Mutations in an antibody Fv against an Enterococcus post-transcriptional regulator

Target, an Enterococcus post-transcriptional regulator (possibly one domain of it): MKWWEKWYFGKSLRQKLSEFHGAGYEHVTIAELWEYCQWLWSKKKVQKKSEQRQLLQQVTPYDFFDYQQIQIRTHQESLQEMEDFSDLF

Starting Fv, with its heavy (HC) and light (LC) chains each numbered sequentially: VH: EVQLVESGGGLVQPGGSLRLSCAASGFTFSDSFMNWVRQAPGKGLEWVGEIEIKAYDYTTHYAESVKGRFTISRDDSKNSLYLQMNSLKTEDTAVYYCARPQPPIGDDLTEEERMSPWGQGTTVTVSS VL: DIVMTQTPLSLSVTPGQPASISCKSSQSLQVSEDITLLNWVLQKPGQSPQRLIYEVSNRDSGVPDRFSGSGSGTDFTLKISRVEAEDVGVYYCMQLKDPITFGQGTKLEIK

Computed backbone of the complex, before any changes:
């Protein structure tokens, strides 16, 4: 996060993180939530920071963990593809 | 009432050290990025540095003029901000303010969260 | 560092007349389509600084509507439509993009 992003999004990020922790997801970090938010804003093509903050306020644990499961599977598939490709050299 | 009160200023010789304190009240100190700003006699405002919050590992930032000599710290349990000043120079002579200068951004801000408090300042004089 | 340049450095105004202060930054202060990180701060005689305007044009609570901020990118202006005696002091523009820097200050006095 850039310096000004930390204070600009900070209250919304901490409120959302507290919501996650209160729902039993105490291992979720600011860094993980920020990564998801950047992916979400890119996917929805939202560039205005005020609209990005509004989207952040709507984030749920369900959508966050669904994103994380997709990232884990995609990483595993990329590693397998790299191993298969190495057999050609 | 939102309030910042600096203390610890005084007279010190070049090469000496001082520790400034800032006591905060009336707002959630642990949620606030805190800053030191100084003003040399008859001069303008100069930013000294900033300390972030626990969520960002209390990361600090410093003006080039003080980097390596000054250390900002905080104690959220005491609502206190600190400035450790080492290797002091005559150019460090100033009134030192603690402040929260960040704009009030968000949808559900309380009145105190919208404020930009500054302390009354504490005077540091570095003279041989 | 982002250099902030204010003009004029001193201003003497008859009560009831307008005043205008210019601030220029060495880099754009716009960080998104909807965010420009420029504040105005007033230091009245014998007092600590106080924020007047945040994000170019937003007045703080209790700031009279005779104060207005405008500008974009690198060029900013603070206007006082009718100067009053209580407006005396030093006005600073301030950027919060990276790292915080101030203009030199503009001293406003009553003629």
């Amino acid at each position: 996060m850039k310096w000004w992003e930390k204070w600009y999004f900070g209250k919304s990020l901490r409120q959302k993180l507290s919501e996650f922790h209160g729902a039993g997801y105490e291992h979720v970090t600011i860094a993980e939530l920020w990564e998801y938010c950047q992916w979400l804003w890119s996917k929805k093509k939202v560039q205005k920071k005020s609209e990005q903050r509004q989207l952040l306020q709507q984030v749920t644990p369900y959508d966050f963990f669904d994103y994380q499961q997709i990232q884990i599977r995609t990483h595993q598939e990329s590693l397998q593809e790299m191993e298969d490709f190495s057999d050609l050299f | 009432e939102v309030q910042l009160v600096e203390s610890g200023g005084g007279l010190v010789q070049p090469g000496g050290s001082l520790r400034l304190s800032c006591a905060a009240s009336g707002f959630t100190f642990s949620d606030s990025f805190m800053n030191w700003v100084r003003q040399a006699p008859g001069k303008g405002l100069e930013w000294v540095g900033e300390i972030e919050i626990k969520a960002y590992d209390y990361t600090t930032h410093y003006a080039e003029s003080v980097k390596g000599r000054f250390t900002i710290s905080r104690d959220d349990s005491k609502n206190s901000l600190y400035l450790q000043m080492n290797s002091l120079k005559t150019e460090d002579t100033a009134v030192y303010y603690c402040a929260r200068p960040q704009p009030p951004i968000g949808d559900d801000l309380t009145e105190e969260e919208r404020m930009s408090p500054w302390g009354q300042g504490t005077t540091v004089t570095v003279s041989s | 560092d982002i250099v902030m340049t204010q003009t004029p450095l001193s201003l003497s105004v008859t009560p009831g007349q307008p005043a205008s202060i210019s601030c220029k930054s060495s880099q754009s202060l716009q960080v998104s389509e909807d965010i420009t990180l420029l504040n105005w701060v007033l230091q009245k005689p014998g007092q600590s600084p106080q924020r007047l305007i945040y994000e170019v044009s937003n007045r703080d609570s209790g700031v009279p509507d005779r104060f207005s901020g405008s500008g974009s990118g690198t060029d900013f202006t603070l206007k006082i439509s009718r100067v009053e005696a209580e407006d005396v002091g030093v006005y600073y523009c301030m950027q919060l993009k990276d790292p915080i820097t101030f203009g030199q200050g503009t001293k406003l006095e009553i003629k």

All structures and effects on binding are computed, not measured, and reflect a prediction model's assessment of the interface.

1. HC Glu50→Ile + LC Ile35→Leu is predicted to bind better and becomes the incumbent. In CDR-H2, HC Ile50 gives up the glutamate's hydrogen bond to target Trp3 but still lies against the ring. In CDR-L1, LC Leu35 keeps target Tyr8 and Lys49 and also reaches Trp4. Nonpolar side chains seem to suit this aromatic patch, though either mutation could be responsible.

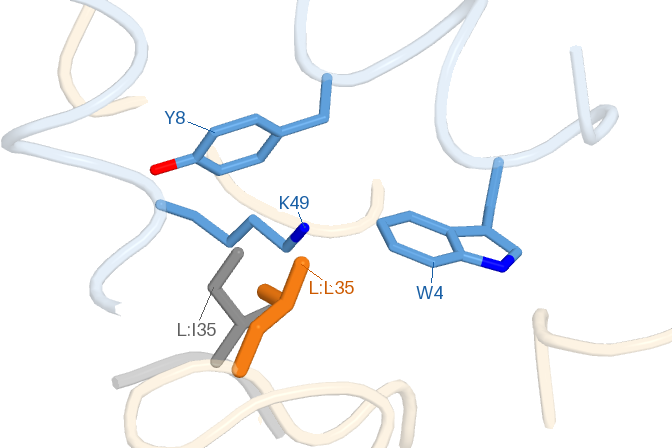
LC Ile35→Leu beside target Trp4, Tyr8 and Lys49, with the old side chain gray, the new one orange and target residues blue. In every panel, a dashed line is a polar contact in that particular model; the text counts only contacts that most of the models share.

2. HC Asp31→Glu + LC Pro99→Leu leaves predicted affinity about the same, and the incumbent stays. HC Glu31 keeps the salt bridge to target Arg14 but no longer packs against it. LC Leu99 still touches target Trp3, without the earlier backbone hydrogen bond. Neither lost contact appears essential.

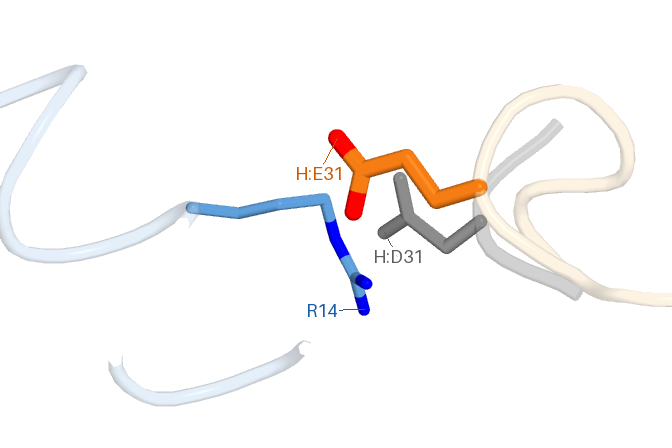
HC Asp31→Glu beside target Arg14.

3. With LC Asp34→Tyr + LC Leu35→Phe, predicted affinity falls, and the variant is dropped. LC Asp34 rests against target Lys48 and hydrogen-bonds to the backbone of Lys49 and Ser50, whereas tyrosine only grazes Lys49. LC Phe35 meets the same residues as leucine, so the missing hydrogen bonds are the likelier cause.

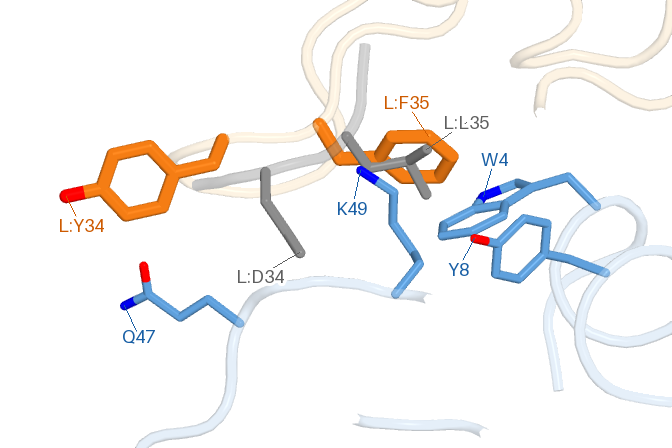
LC Asp34→Tyr + LC Leu35→Phe near target Trp4, Tyr8 and Lys49, with the old binder overlaid on the new pose.

4. HC Tyr56→Phe + HC Pro104→Tyr is predicted to be advantageous, and both mutations carry forward. Without its hydroxyl, the HC 56 ring keeps target Met1, Lys6 and Ile30 and adds Gly10, plausibly fitting this largely nonpolar site more closely. In CDR-H3, HC Tyr104 trades proline's contact with target Trp7 for packing against Tyr8 and a hydrogen bond to its backbone. The two contributions cannot be separated.

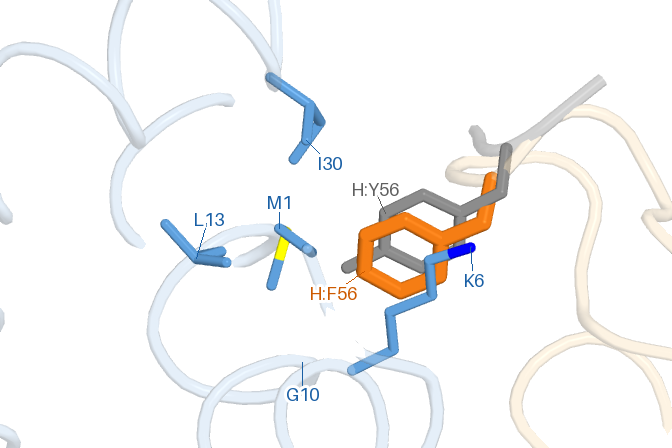
HC Tyr56→Phe among target Met1, Lys6, Gly10, Leu13 and Ile30.

5. HC Ile50→Tyr + HC Phe56→Tyr + HC Gly106→Asp + LC Leu35→Ala is predicted to bind worse and is not kept. HC Tyr50 still meets target Trp3, and HC Asp106 gains a salt bridge to target Arg53 as HC Asp107 loses its own. However, HC Tyr56 retains only target Lys6, and the small LC Ala35 only target Tyr8. Thinner nonpolar packing may explain the decline.

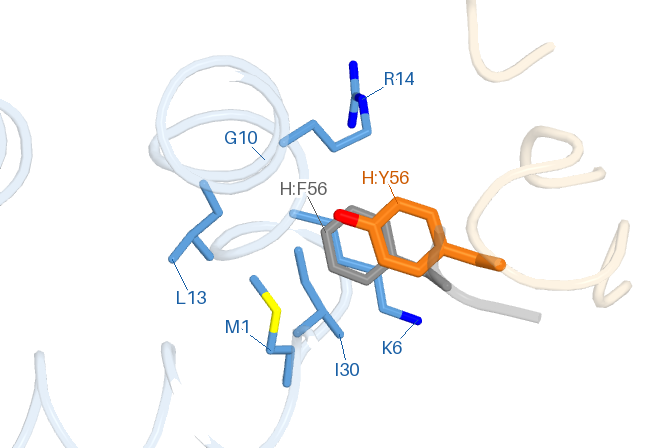
HC Phe56→Tyr with target Met1, Lys6, Gly10 and Ile30.

6. HC Phe33→Tyr + HC Phe56→Asn + HC Asp107→Glu + LC Pro99→Asn lowers predicted affinity, so the incumbent stands. HC Tyr33 preserves contact with target Lys6 and Trp7, but the small, polar HC Asn56 gives up nearly all of phenylalanine's packing. HC Glu107 loses the salt bridge to target Arg53, and LC Asn99 hardly reaches target Trp3. Any of these losses could contribute.

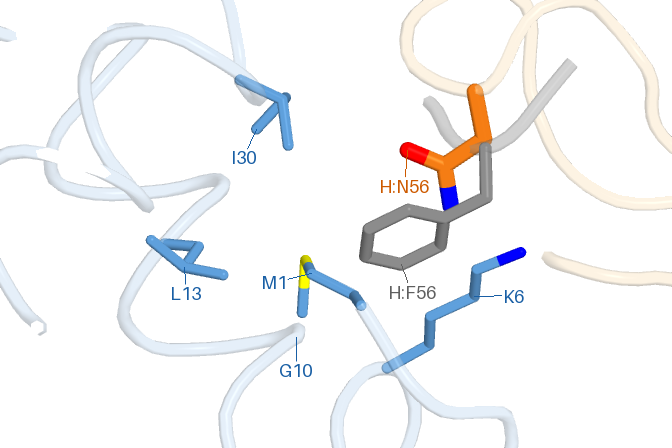
HC Phe56→Asn with target Met1, Lys6, Gly10 and Ile30.

7. With HC Asp31→Ile + HC Gln102→Trp + HC Tyr104→Pro + LC Pro99→Ser, predicted affinity rises, making this variant the incumbent. HC Ile31 lies against target Arg14 without the salt bridge, which suggests that the charge pair is dispensable. HC Trp102 makes a backbone hydrogen bond to target Trp7, where glutamine had no lasting contact. The restored HC Pro104 loses tyrosine's hydrogen bond but touches both target Trp7 and Tyr8. LC Ser99 exchanges packing against target Trp3 for a backbone hydrogen bond. Because these new bonds use the binder's main chain, loop shape may be involved, but no single mutation can be credited.

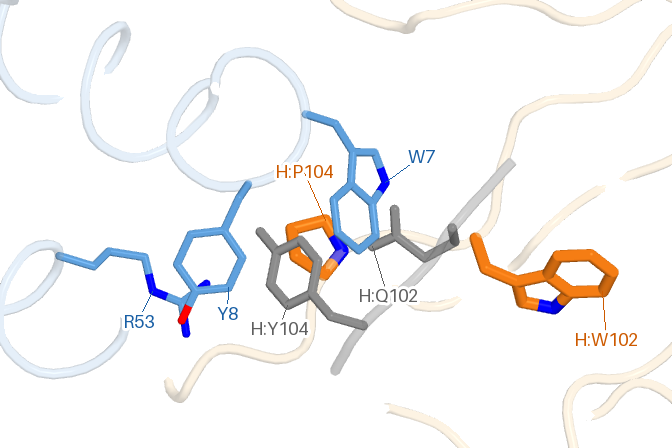
HC Gln102→Trp + HC Tyr104→Pro near target Trp7, Tyr8 and Arg53.

8. HC Phe33→Tyr + HC Phe56→Asp is predicted to be severely damaging and is discarded. HC Phe33 spans target Trp3, Lys6 and Trp7, while tyrosine holds only Trp7. HC Asp56 keeps target Lys6 but loses Met1, Gly10 and Ile30. Both mutations add polarity where a plain aromatic ring appears to fit better.

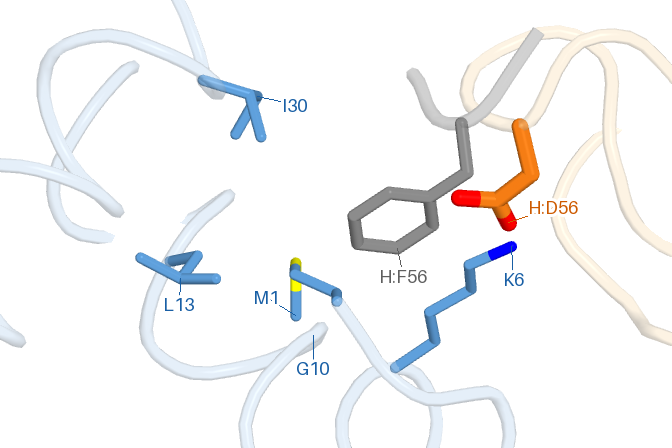
HC Phe56→Asp among target Met1, Lys6, Gly10 and Ile30.

9. HC Asp108→Ser + HC Glu113→Asp is predicted to bind worse, leaving the incumbent in place. Both positions face target Lys11. HC Ser108 loses the backbone hydrogen bond to it, while the shorter HC Asp113 maintains the salt bridge. A looser hold on this lysine is a possible cause.

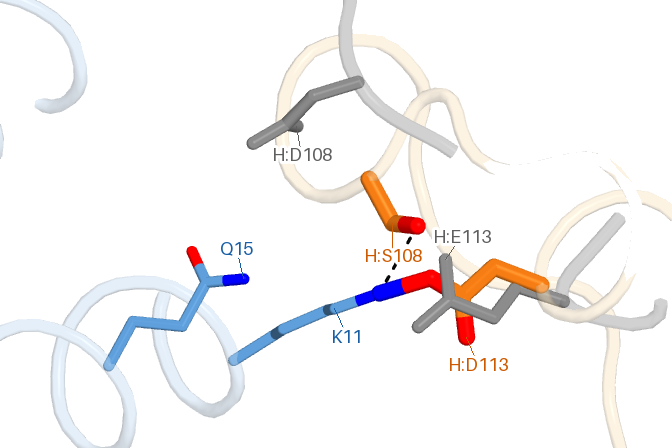
HC Asp108→Ser + HC Glu113→Asp beside target Lys11 and Gln15.

10. With HC Phe33→Tyr + HC Glu113→Asp, predicted affinity falls sharply, and neither mutation is kept. HC Tyr33 gains a hydrogen bond to the backbone of target Lys6 but leaves Trp3. HC Asp113 this time loses the salt bridge to target Lys11, and backbone bonds from HC Trp102 and HC Ile105 also disappear. The new bond apparently cannot offset these losses.

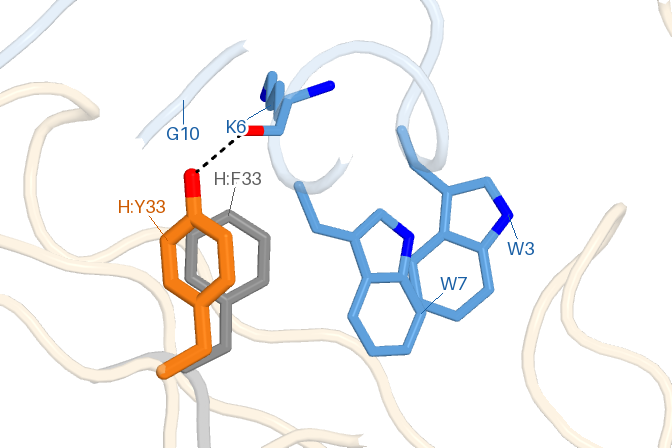
HC Phe33→Tyr with target Trp3, Lys6, Trp7 and Gly10.

11. LC Asp34→Gln + LC Asp98→Trp is predicted to bind far worse and is set aside. LC Trp98 packs against target Trp3, which aspartate only brushed. LC Gln34 keeps target Lys48 but loses all the hydrogen bonds to Lys49 and Ser50. These target residues begin a helix, where exposed backbone amides generally favor a short, negatively charged side chain. That could explain why neither glutamine nor tyrosine reproduces the aspartate's bonds.

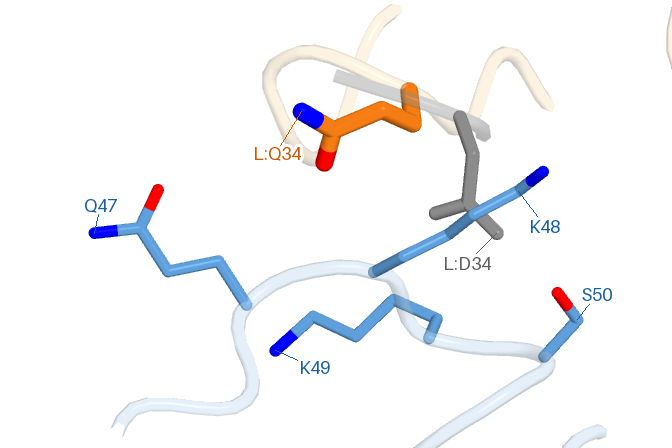
LC Asp34→Gln beside target Gln47, Lys48, Lys49 and Ser50.

12. HC Trp102→Lys + HC Pro103→Leu brings a large fall in predicted affinity, and the incumbent remains. HC Leu103 makes fuller contact with target Trp7 than proline does, but HC Lys102 loses the backbone hydrogen bond to that residue and finds no stable partner. Replacing a bulky ring and a rigid proline together may unsettle CDR-H3.

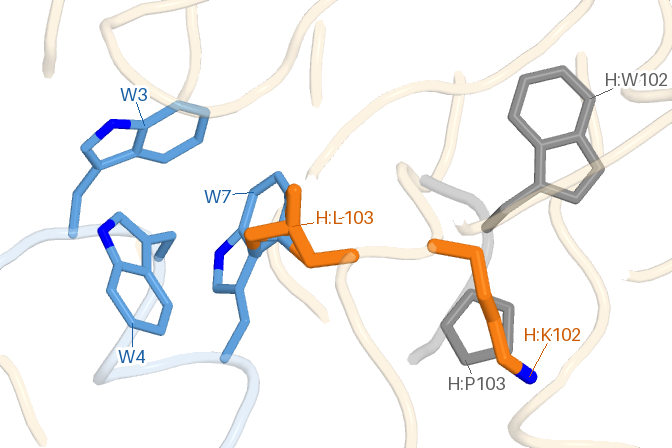
HC Trp102→Lys + HC Pro103→Leu near target Trp3, Trp4 and Trp7, with the old binder overlaid on the new pose.

13. HC Ile50→Asp + HC Phe56→Leu is predicted to be damaging and is not carried forward. HC Asp50 swaps packing against target Trp3 for a hydrogen bond. HC Leu56 holds target Lys6 and Ile30 but misses Met1 and Gly10. Leucine seems too small to stand in for the ring, though the acid may share the blame.

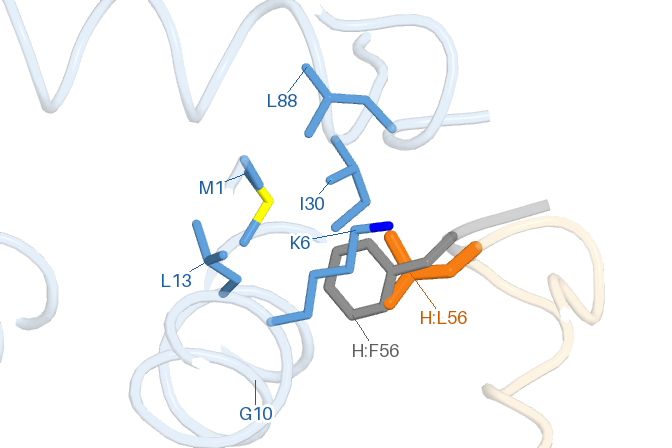
HC Phe56→Leu among target Met1, Lys6, Gly10 and Ile30.

14. With HC Phe56→Ser + HC Leu109→Arg, predicted affinity falls steeply, and the variant is dropped. HC Ser56 makes no consistent contact with the target, while HC Arg109, like leucine, only skims target Lys11. Vacating the phenylalanine's site is the more evident explanation, and contacts elsewhere with target Trp7, Tyr8 and Arg14 are lost too.

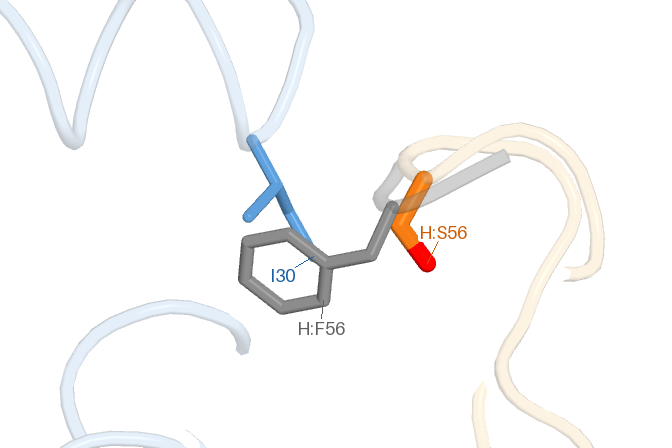
HC Phe56→Ser near target Ile30, with the old binder overlaid on the new pose.

15. HC Ile105→Leu + HC Asp108→Ser + LC Val31→Ile + LC Leu35→Ile is predicted to bind worse, so the incumbent holds. HC Ser108 keeps the backbone bond to target Lys11 here, and LC Ile31 still meets target Trp4. HC Leu105 replaces a backbone hydrogen bond to target Arg53 with packing, and LC Ile35 loses target Trp4. Side-chain branching may matter at these latter two positions.

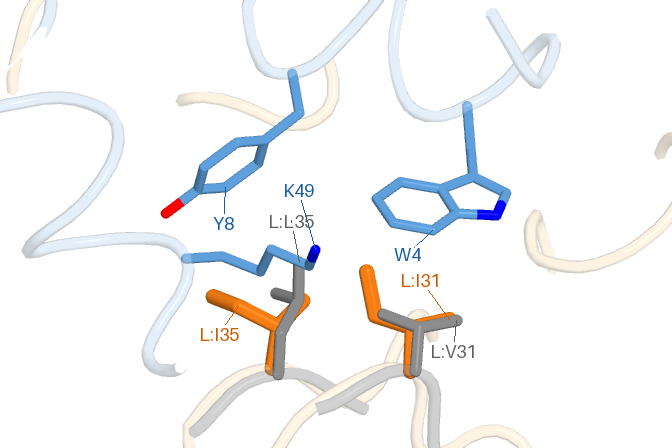
LC Val31→Ile + LC Leu35→Ile beside target Trp4, Tyr8 and Lys49.

The best design overall is variant 7, which has a confidently modelled interface and is predicted to bind far better than the start. It carries HC Asp31→Ile + HC Glu50→Ile + HC Tyr56→Phe + HC Gln102→Trp + LC Ile35→Leu + LC Pro99→Ser.

Final sequence: VH: EVQLVESGGGLVQPGGSLRLSCAASGFTFSISFMNWVRQAPGKGLEWVGIIEIKAFDYTTHYAESVKGRFTISRDDSKNSLYLQMNSLKTEDTAVYYCARPWPPIGDDLTEEERMSPWGQGTTVTVSS VL: DIVMTQTPLSLSVTPGQPASISCKSSQSLQVSEDLTLLNWVLQKPGQSPQRLIYEVSNRDSGVPDRFSGSGSGTDFTLKISRVEAEDVGVYYCMQLKDSITFGQGTKLEIK

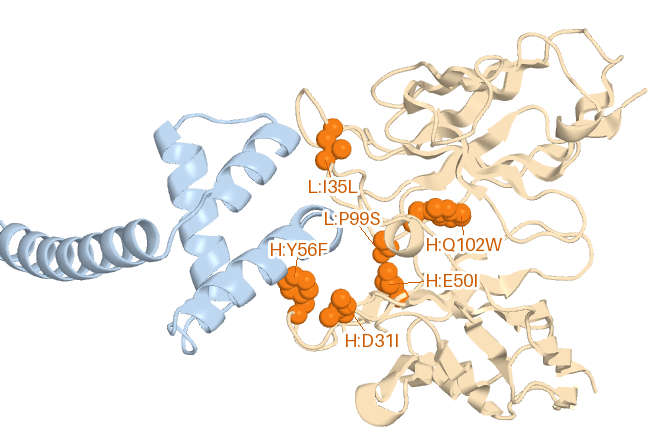
The final complex, with the target pale blue, the binder pale orange and side chains that differ from the start as orange spheres.

The predictions favor a binder that covers target Trp3, Trp4, Trp7 and Tyr8 with nonpolar side chains, notably HC Phe33, HC Ile50, HC Pro104 and LC Leu35, and sets HC Phe56 against target Met1, Lys6, Gly10 and Ile30. Around this core they favor acids of the appropriate length: LC Asp34 at target Lys49 and Ser50, and HC Glu113 at target Lys11. HC Glu52, never varied, pairs with target Lys6. Backbone hydrogen bonds from HC Trp102, HC Ile105, HC Asp108 and LC Ser99 add to the interface, while HC 31 can meet target Arg14 with either an acid or isoleucine.

Since every variant combines mutations, these preferences are inferences. With that limit, the predictions argue against smaller or more polar residues at HC 56, tyrosine at HC 33, an acid or tyrosine at HC 50, shortening HC Glu113, and replacing LC Asp34, LC Leu35 or the pair of HC Trp102 and HC Pro103.